# Reading a Binder's Interface on CheX, Mutation by Mutation

Our target is the chemotaxis protein CheX from a Desulfobacteraceae bacterium; the chain shown may be only one domain of it. Our binder is a small protein of 63 residues. Everything you hear about structure and outcome is computed: the complexes are predicted, the interfaces are judged from those predictions, and nothing has been measured.

Target sequence: MAQVNMIDLREFIIKSMSEVFDMMLSMSLNVVDESSIIPLNGDKLMGSVSFAGKASGSINIHIGGNFAKTITAKMLGMTTDEIESNEEIHDVIGETSNMVGGSLKSRLCDSGFPCALSIPSVTSGGSFHVESKDWQFHEKILMENNNQFVIVEVFMKAST

Starting binder sequence: MVFYVKNEKEYKKLFDDLKKLDPDLEVLQIIYGKNKKGKFAIPYVAAQTKDGEIIQIYVLDIN

Folding the sequences together gives this model.
Amino acid sequence: MAQVNMIDLREFIIKSMSEVFDMMLSMSLNVVDESSIIPLNGDKLMGSVSFAGKASGSINIHIGGNFAKTITAKMLGMTTDEIESNEEIHDVIGETSNMVGGSLKSRLCDSGFPCALSIPSVTSGGSFHVESKDWQFHEKILMENNNQFVIVEVFMKAST
Amino acid sequence: MVFYVKNEKEYKKLFDDLKKLDPDLEVLQIIYGKNKKGKFAIPYVAAQTKDGEIIQIYVLDIN
Repeated sequence: MAQVNMIDLREFIIKSMSEVFDMMLSMSLNVVDESSIIPLNGDKLMGSVSFAGKASGSINIHIGGNFAKTITAKMLGMTTDEIESNEEIHDVIGETSNMVGGSLKSRLCDSGFPCALSIPSVTSGGSFHVESKDWQFHEKILMENNNQFVIVEVFMKAST
Repeated sequence: MVFYVKNEKEYKKLFDDLKKLDPDLEVLQIIYGKNKKGKFAIPYVAAQTKDGEIIQIYVLDIN
């Protein structure tokens, strides 16, 4: 019988983000320990994937517009000036979010908490508010590559 | 399962209908986006059914 106290969610999130960014984008992400300083203002995107099963919750990846463009360029094998539209950026952020969600799901499944993922949702604009209920675990982690910042936020509860 | 509704009124009606079919329907996440008037409105809801399926609802008219 799997025990929820054996899950190090923060470690799982960091590994999932780092794995995807390293393997798919050739980007090393570093954790920023001063999370009280939030560098993401104004134009930003949020990729979101929900999961449900023995663990249920959501993964929210907040990315500034410039970093999202850098990620898109890397994913598509382009320079940033070759990106034709915001649609391409949304599609790549959705795919990135899906890959991070899949990596986290794999770790949860291996720990005894099988779950299924939603398709990704991408929201853009000046600001967003997320509302969630009755979570056992909440992690919000600031990460960076070359002074470009991403915040990954996970809300989770485990079924007993 | 993904639903698209045109506005918040249709979202509320859809959610009420879904809740009638599954009284244990549990909201996982609500995302409030900023509309054209600068106010936060619901663009997206994810919910879990009693059977562990994920329902996603997009509200198209938040501008």

Let's look at how the starting design sits. Its second strand lies alongside a target strand, with backbone hydrogen bonds from binder I30 to target E131 and from binder Y32 to target H129. On that same binder strand, the side chain of Q29 hydrogen-bonds with target S48, S58 and N60, and I31 rests on M46. E26 forms a salt bridge with target K157, though it also sits near the like-charged D134.

The other strands add side chains. F40 lies against target S127, F128 and H129, and Y44 and Y58 both meet S121. Q48 reaches A52 and S56, while I54 nestles among S50, F51, A52, L117 and S118. V2 touches I119.

Each round mutates the working design, meaning the best one so far. A mutant replaces it only if it is predicted to do better.

## Strand 5: positions 56 and 58

Round 1 brings Q to F at position 56 and Y to Q at position 58. Predicted binding is reduced, so the working design stays. Before the change, binder Q56 packs against target S118 and its side chain hydrogen-bonds to the backbone of I119, while Y58 leans on S121. Afterward the model offers no placement we can trust, so the new contacts can't be read. Phenylalanine cannot replace glutamine's side-chain hydrogen bond, which may contribute, but the two mutations are not separated.

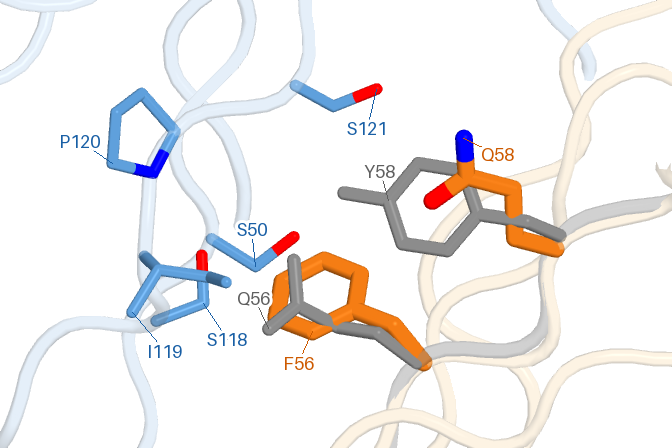
Close-up of Q to F at position 56 and Y to Q at position 58, laid onto the earlier design's pose, with target S50, S118, I119, P120 and S121; old side chains are gray, new ones orange and target residues blue. The close-ups each come from a single predicted structure, whose polar contacts are dashed; the description keeps to bonds found in a majority of the models.

Round 2 revisits the pair with Q to N at position 56 and Y to K at position 58. The modelled interface deteriorates sharply, and neither mutation is kept. The contacts at stake are the same: Q56 with S118 and I119, Y58 with S121. Again the prediction is too uncertain to show what replaces them. Asparagine keeps the amide but is shorter, and lysine swaps an aromatic ring for a charge; either could plausibly hurt.

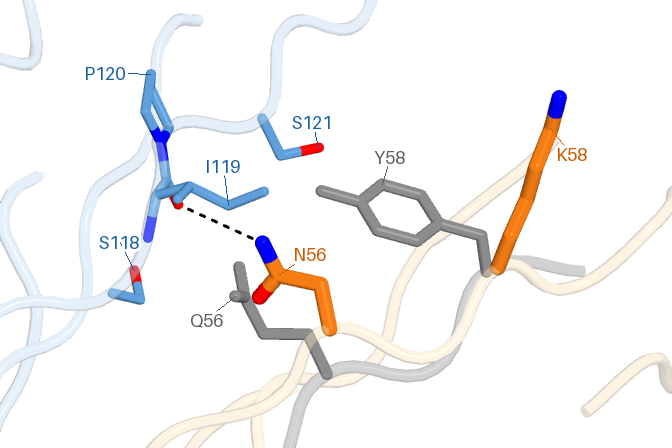
Close-up of Q to N at position 56 and Y to K at position 58, with target S118, I119, P120 and S121.

## Strand 2: the aromatic at position 32

Round 3 is a single mutation, Y to W at position 32. It is predicted to strengthen binding, and W32 enters the working design. The backbone hydrogen bond with target H129 remains, as do the packing on H129 and the hydrogen bond to E131. Packing on E131 drops out, and nearby Q29 trades its hydrogen bond with S58 for packing against it. The contact list doesn't account for the gain; tryptophan's larger aromatic surface beside H129 is a reasonable guess.

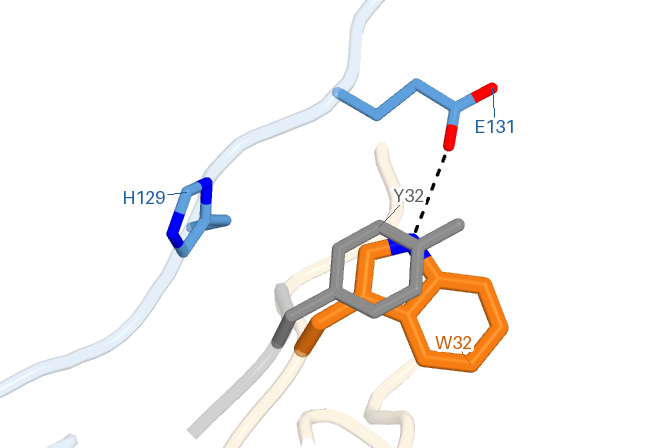
Close-up of Y to W at position 32, with target H129 and E131.

## Strand 3 and its neighbors: positions 34, 40 and 44

Round 4 pairs K to F at position 34 with F to L at position 40. Predicted affinity decreases, and the working design is unchanged. On strand 2, position 34 packs against target S127 with either residue. On strand 3, F40 covers S127, F128 and H129, whereas L40 holds no lasting contact with the target. Losing that aromatic surface is the likelier cause, though the new phenylalanine at 34 can't be cleared.

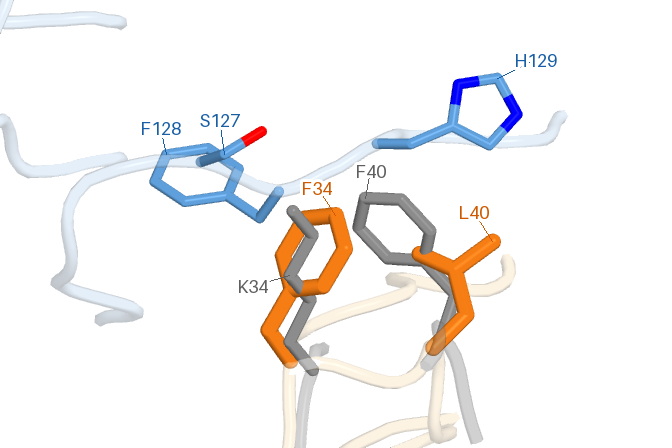
Close-up of K to F at position 34 and F to L at position 40, with target S127, F128 and H129.

Round 5 puts I at position 40 in place of F, and W at position 44 in place of Y. This is predicted to weaken binding severely, and both are dropped. F40 had its patch of S127, F128 and H129; Y44, on strand 4, had S121. The mutant's pose is unreliable, so we can't see where the new side chains go. Isoleucine lacks phenylalanine's ring, and tryptophan is bulkier than tyrosine, so both are suspects.

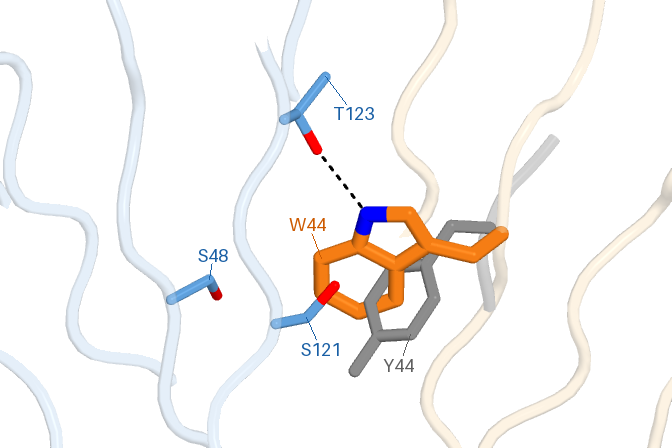
Close-up of Y to W at position 44, with target S48, S121 and T123.

Round 6 changes the same two positions, F to M at 40 and Y to D at 44. The modelled interface is worse than the working design's, which carries on. Both positions lose their steady contacts with the target. There is some compensation on strand 5, where Q56 gains a hydrogen bond to S118 and Y58 packs on I119, but evidently not enough. Two aromatic side chains have gone at once, which probably matters more than either small gain.

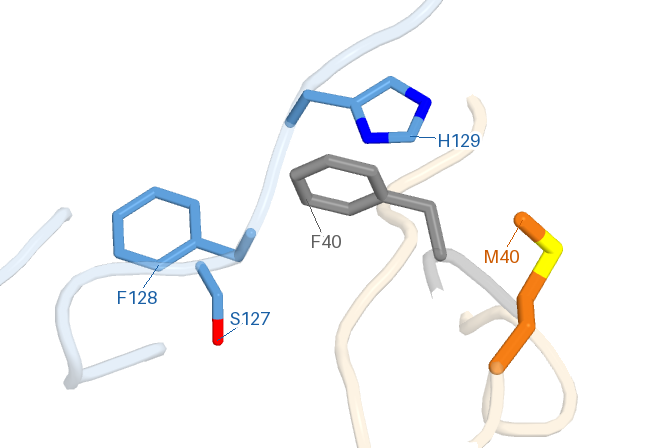
Close-up of F to M at position 40, with target S127, F128 and H129.

## The middle of strand 2: positions 28 to 31

Round 7 introduces I to H at position 30 and I to E at position 31. Predicted binding is greatly reduced, and the isoleucines stay. I30 hydrogen-bonds backbone to backbone with target E131 and packs on it; I31 sits on M46 and F128. No dependable pose emerges for the mutant. A charged glutamate is a poor match for the hydrophobic M46 and F128, which may explain part of the drop, but histidine arrives alongside it.

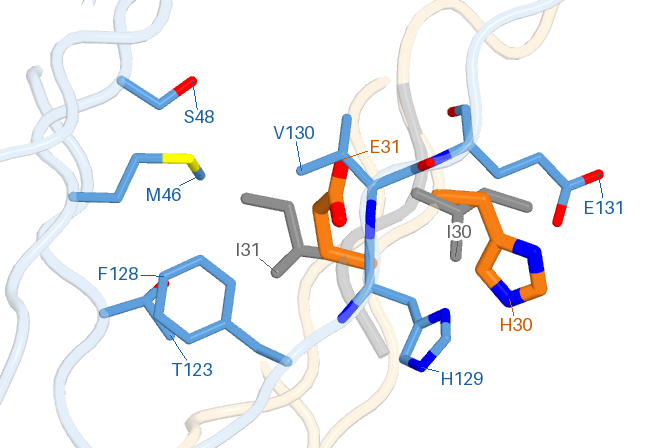
Close-up of I to H at position 30 and I to E at position 31, laid onto the earlier design's pose, with target M46, S48, T123, F128, H129, V130 and E131.

Round 8 combines Q to N at position 29 with Q to Y at position 56. The pair is predicted to impair binding badly, so neither advances. Q29 hydrogen-bonds with target S48 and N60 and packs on S58 and V130; Q56 has its links to S118 and I119. The model loses confidence in the placement. One shortened amide and one lost amide, each at a hydrogen-bonding position, make a plausible cause that we cannot divide between them.

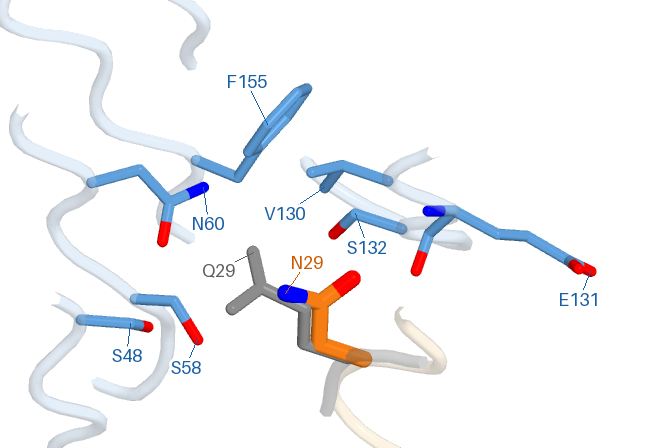
Close-up of Q to N at position 29, laid onto the earlier design's pose, with target S48, S58, N60, V130, E131, S132 and F155.

Round 9 is L to S at position 28, alone. Predicted affinity falls steeply, and L28 remains. Here the contacts don't explain much: the one recorded link is a hydrogen bond from the binder's own backbone to target S132, and serine has a backbone too. The mutant's pose is untrustworthy. What clearly changes is a hydrophobic side chain becoming small and polar, so the leucine itself probably matters, perhaps within the binder.

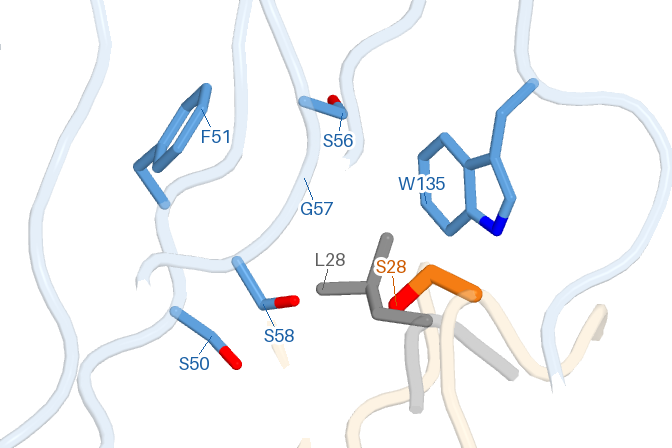
Close-up of L to S at position 28, with target S50, F51, S56, G57, S58 and W135.

## Strand 4 and the ends of strand 2: positions 46, 24 and 34

Round 10 makes A to S at position 46. Predicted binding is essentially unchanged, and the working design keeps its alanine. A46 only brushes target S50; S46 forms a hydrogen bond with it, and Q29 regains one with S58. Extra hydrogen bonds, then, need not bring a predicted gain, perhaps because these polar groups are already satisfied by water.

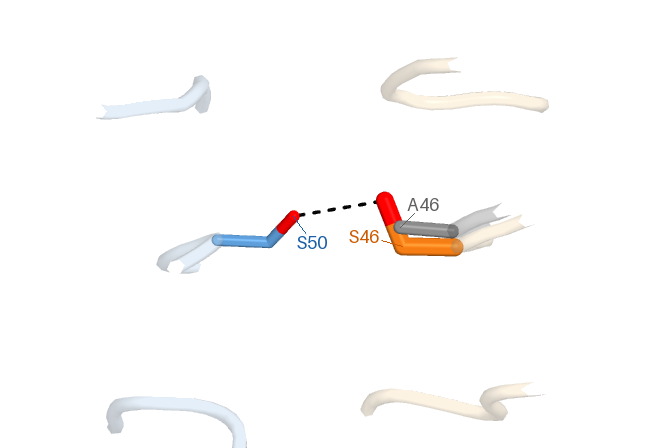
Close-up of A to S at position 46, with target S50.

Round 11 joins D to E at position 24 and K to E at position 34. The modelled interface improves, and both mutations are carried forward. Position 24, in a loop, has no steady contact with the target before or after, and its charge stays negative. Position 34 already packs on target S127; as glutamate it also hydrogen-bonds with S127, through both side chain and backbone. That polar match may help, but the rounds don't isolate it from the change at 24.

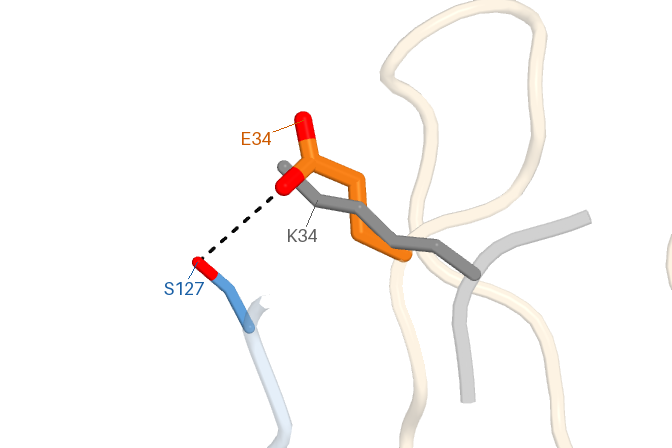
Close-up of K to E at position 34, with target S127.

## Strand 2 again: positions 29 to 33

Round 12 tests Q to E at position 29 with I to P at position 31. Predicted binding collapses relative to the working design, which is retained. Q29 has its contacts with S48, N60, S58 and V130, and I31 now rests on M46 and T123. The mutant gives no pose worth interpreting. Proline lacks the backbone hydrogen that strands use for pairing, so it is a strong suspect, but glutamate's new charge comes with it.

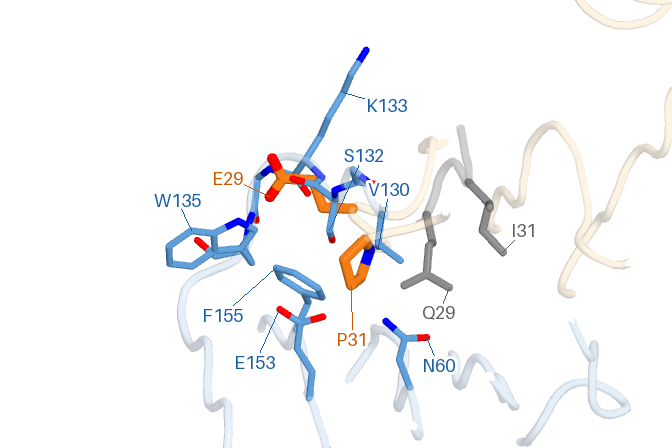
Close-up of Q to E at position 29 and I to P at position 31, laid onto the earlier design's pose, with target N60, V130, E131, S132, K133, D134, W135, E153 and F155.

Round 13 makes I to T at position 30 and G to Q at position 33. This is predicted to improve binding, and T30 and Q33 join the working design. T30 keeps the backbone pairing with target E131 but gives up packing on it. G33 merely grazes S127 and F128; Q33 packs on F128, and its side chain hydrogen-bonds to the backbone of S124 and G125. E34 meanwhile loses its side-chain contacts with S127. The new reach of Q33 probably helps, though T30's share is unknown.

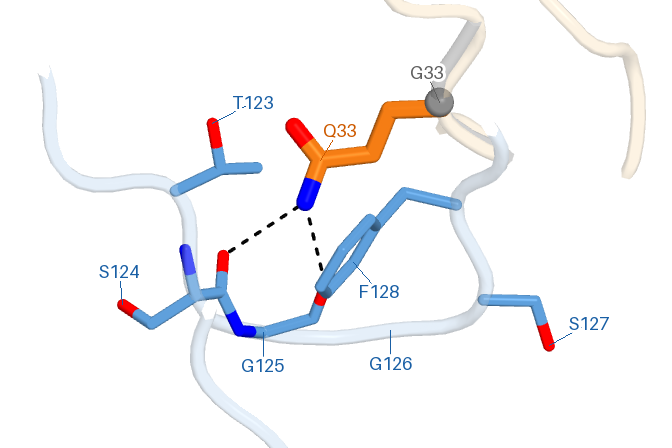
Close-up of G to Q at position 33, with target T123, S124, G125, G126, S127 and F128.

Round 14 turns two glutamines into glutamates, Q to E at position 29 and Q to E at position 33. The pair is predicted to weaken binding drastically, and both glutamines stay. E29 keeps every contact Q29 had and even adds a hydrogen bond with S58. E33 still packs on F128 but loses its hydrogen bonds to S124 and G125. That loss, plus two added negative charges, may be behind the result; the contacts at 29 alone would not have warned us.

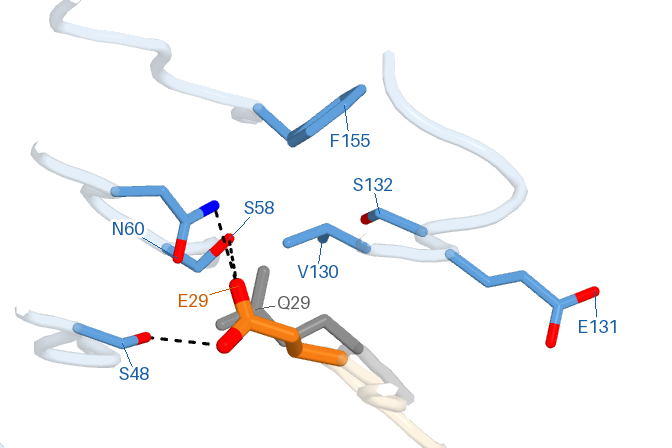
Close-up of Q to E at position 29, with target S48, S58, N60, V130, E131, S132 and F155.

## Around the interface: aromatics, loops and strand 5

Round 15 returns W to Y at position 32 and adds I to P at position 42. Predicted affinity barely moves, so the working design stands. Y32 keeps the backbone link to H129 and the hydrogen bond to E131, and packs on both residues. Position 42, in a loop, has no steady target contact either way, while I31 gains packing on F128. Both residues at 32 are aromatic, which may be why they now look interchangeable.

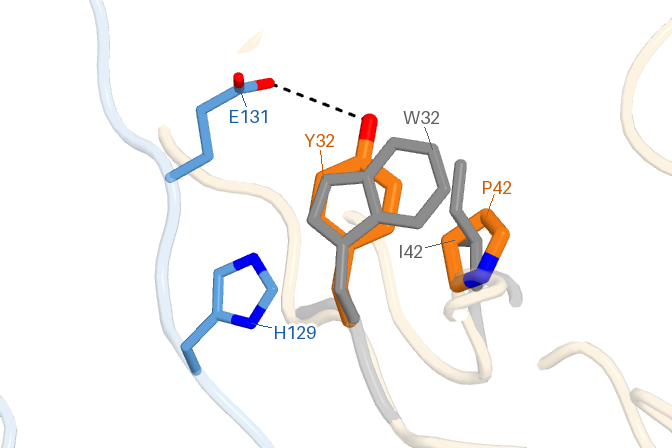
Close-up of W to Y at position 32 and I to P at position 42, with target H129 and E131.

Round 16 is Y to M at position 58. The prediction comes out level with the working design, which keeps its tyrosine. Y58 hydrogen-bonds with target S121; M58 gives that up for light touches on I119, P120 and S121. Methionine's hydrophobic surface may offset the lost hydrogen bond.

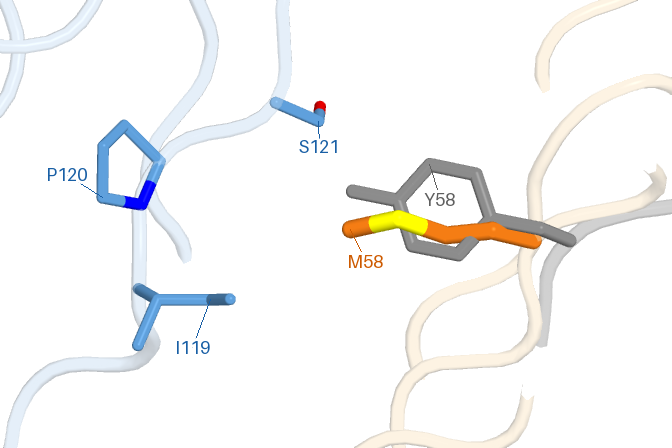
Close-up of Y to M at position 58, with target I119, P120 and S121.

Round 17 is K to S at position 36. Predicted binding is again about the same, and K36 stays. This loop residue has no steady contact with the target as lysine or as serine, so a flat result is unsurprising.

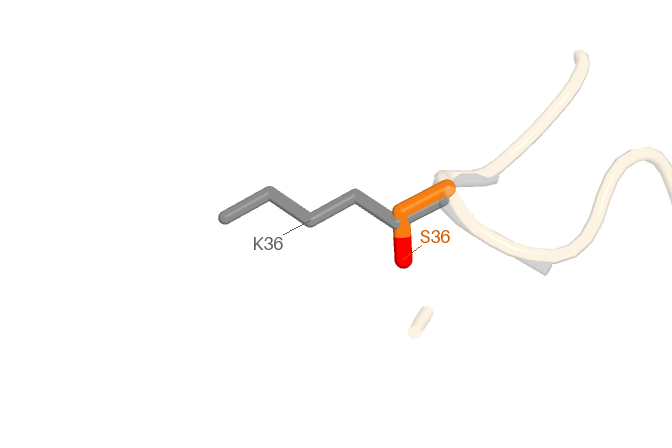
Close-up of K to S at position 36, where no target residue is close enough to be drawn.

Round 18 combines Q to V at position 29 with F to I at position 40. The modelled interface deteriorates markedly, and neither is adopted. V29 still packs on S58 but loses S48, N60 and V130; I40 loses its hold on S127 and H129. Elsewhere, I31 lets go of T123, Q33 of G125 and I54 of L117, against small gains by L28 at S56 and E34 at S127. Valine cannot make glutamine's side-chain hydrogen bonds, a likely contributor alongside the lost ring at 40.

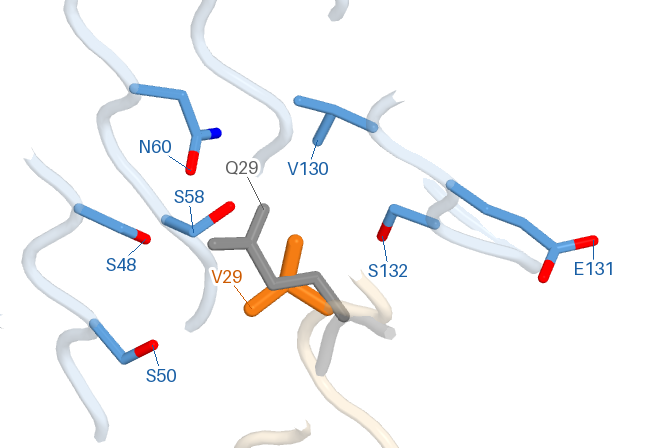
Close-up of Q to V at position 29, with target S48, S50, S58, N60, V130, E131 and S132.

Round 19 pairs I to V at position 31 with W to Y at position 32. Predicted binding holds steady, and the working design is kept. V31 touches M46, T123, F128, H129 and V130 only lightly, Y32 keeps its links to H129 and E131, and Q33 loses its hydrogen bond to G125. Both replacements preserve the character of the side chain, hydrophobic for hydrophobic and aromatic for aromatic, which may be why little changes.

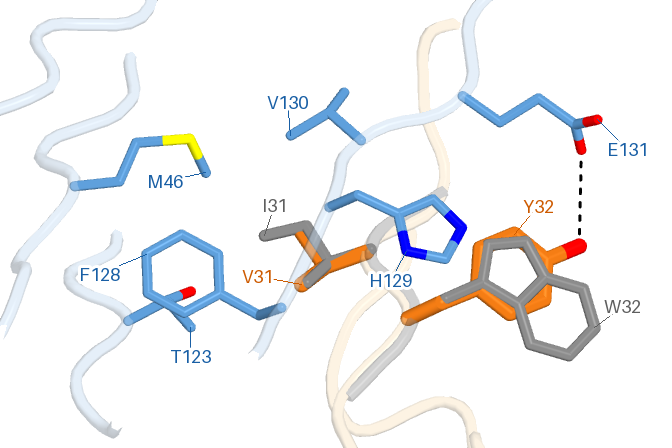
Close-up of I to V at position 31 and W to Y at position 32, with target M46, T123, F128, H129, V130 and E131.

## The design that remains

The overall best is therefore the design from round 13. It carries E24, T30, W32, Q33 and E34, and is predicted to bind far more strongly than the start, in a pose the model holds with confidence.

Final binder sequence: MVFYVKNEKEYKKLFDDLKKLDPELEVLQTIWQENKKGKFAIPYVAAQTKDGEIIQIYVLDIN

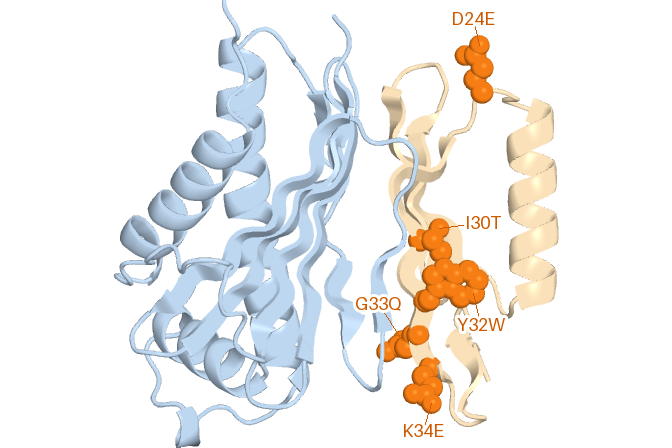
The whole final complex, with the target pale blue, the binder pale orange, and the side chains that differ from the start as orange spheres.

## What this target wants from a binder

The predictions favor a binder strand that pairs with the target strand around S127, H129 and E131, with suitable side chains along it. Position 29 favors glutamine: asparagine, glutamate and valine all accompany large predicted losses, though never alone. Position 31 favors a hydrophobic residue suited to a strand; valine is tolerated, while glutamate and proline appear only in poor combinations. Position 32 favors an aromatic. Tryptophan helps at first, yet tyrosine later costs nothing noticeable. At 33, glutamine looks useful for reaching the target's backbone, and at 34 glutamate is the favored choice, both with the doubt of shared rounds. Leucine at 28 has the clearest support, since serine alone is predicted to be very damaging.

Beyond that strand, phenylalanine at 40 and tyrosine at 44 look worth keeping, as every replacement comes with a predicted loss, again always in company. The same holds for glutamine at 56. I54, Q48, E26 and V2 make sensible contacts but are never tested. Positions 36, 46 and 58 have room for change, at least to serine, serine and methionine.

What the predictions advise against is putting charge or proline where the strand meets hydrophobic residues, trimming the aromatics at 40 and 44, and trusting a tally of contacts: E29 keeps all of its own in a round that still goes badly.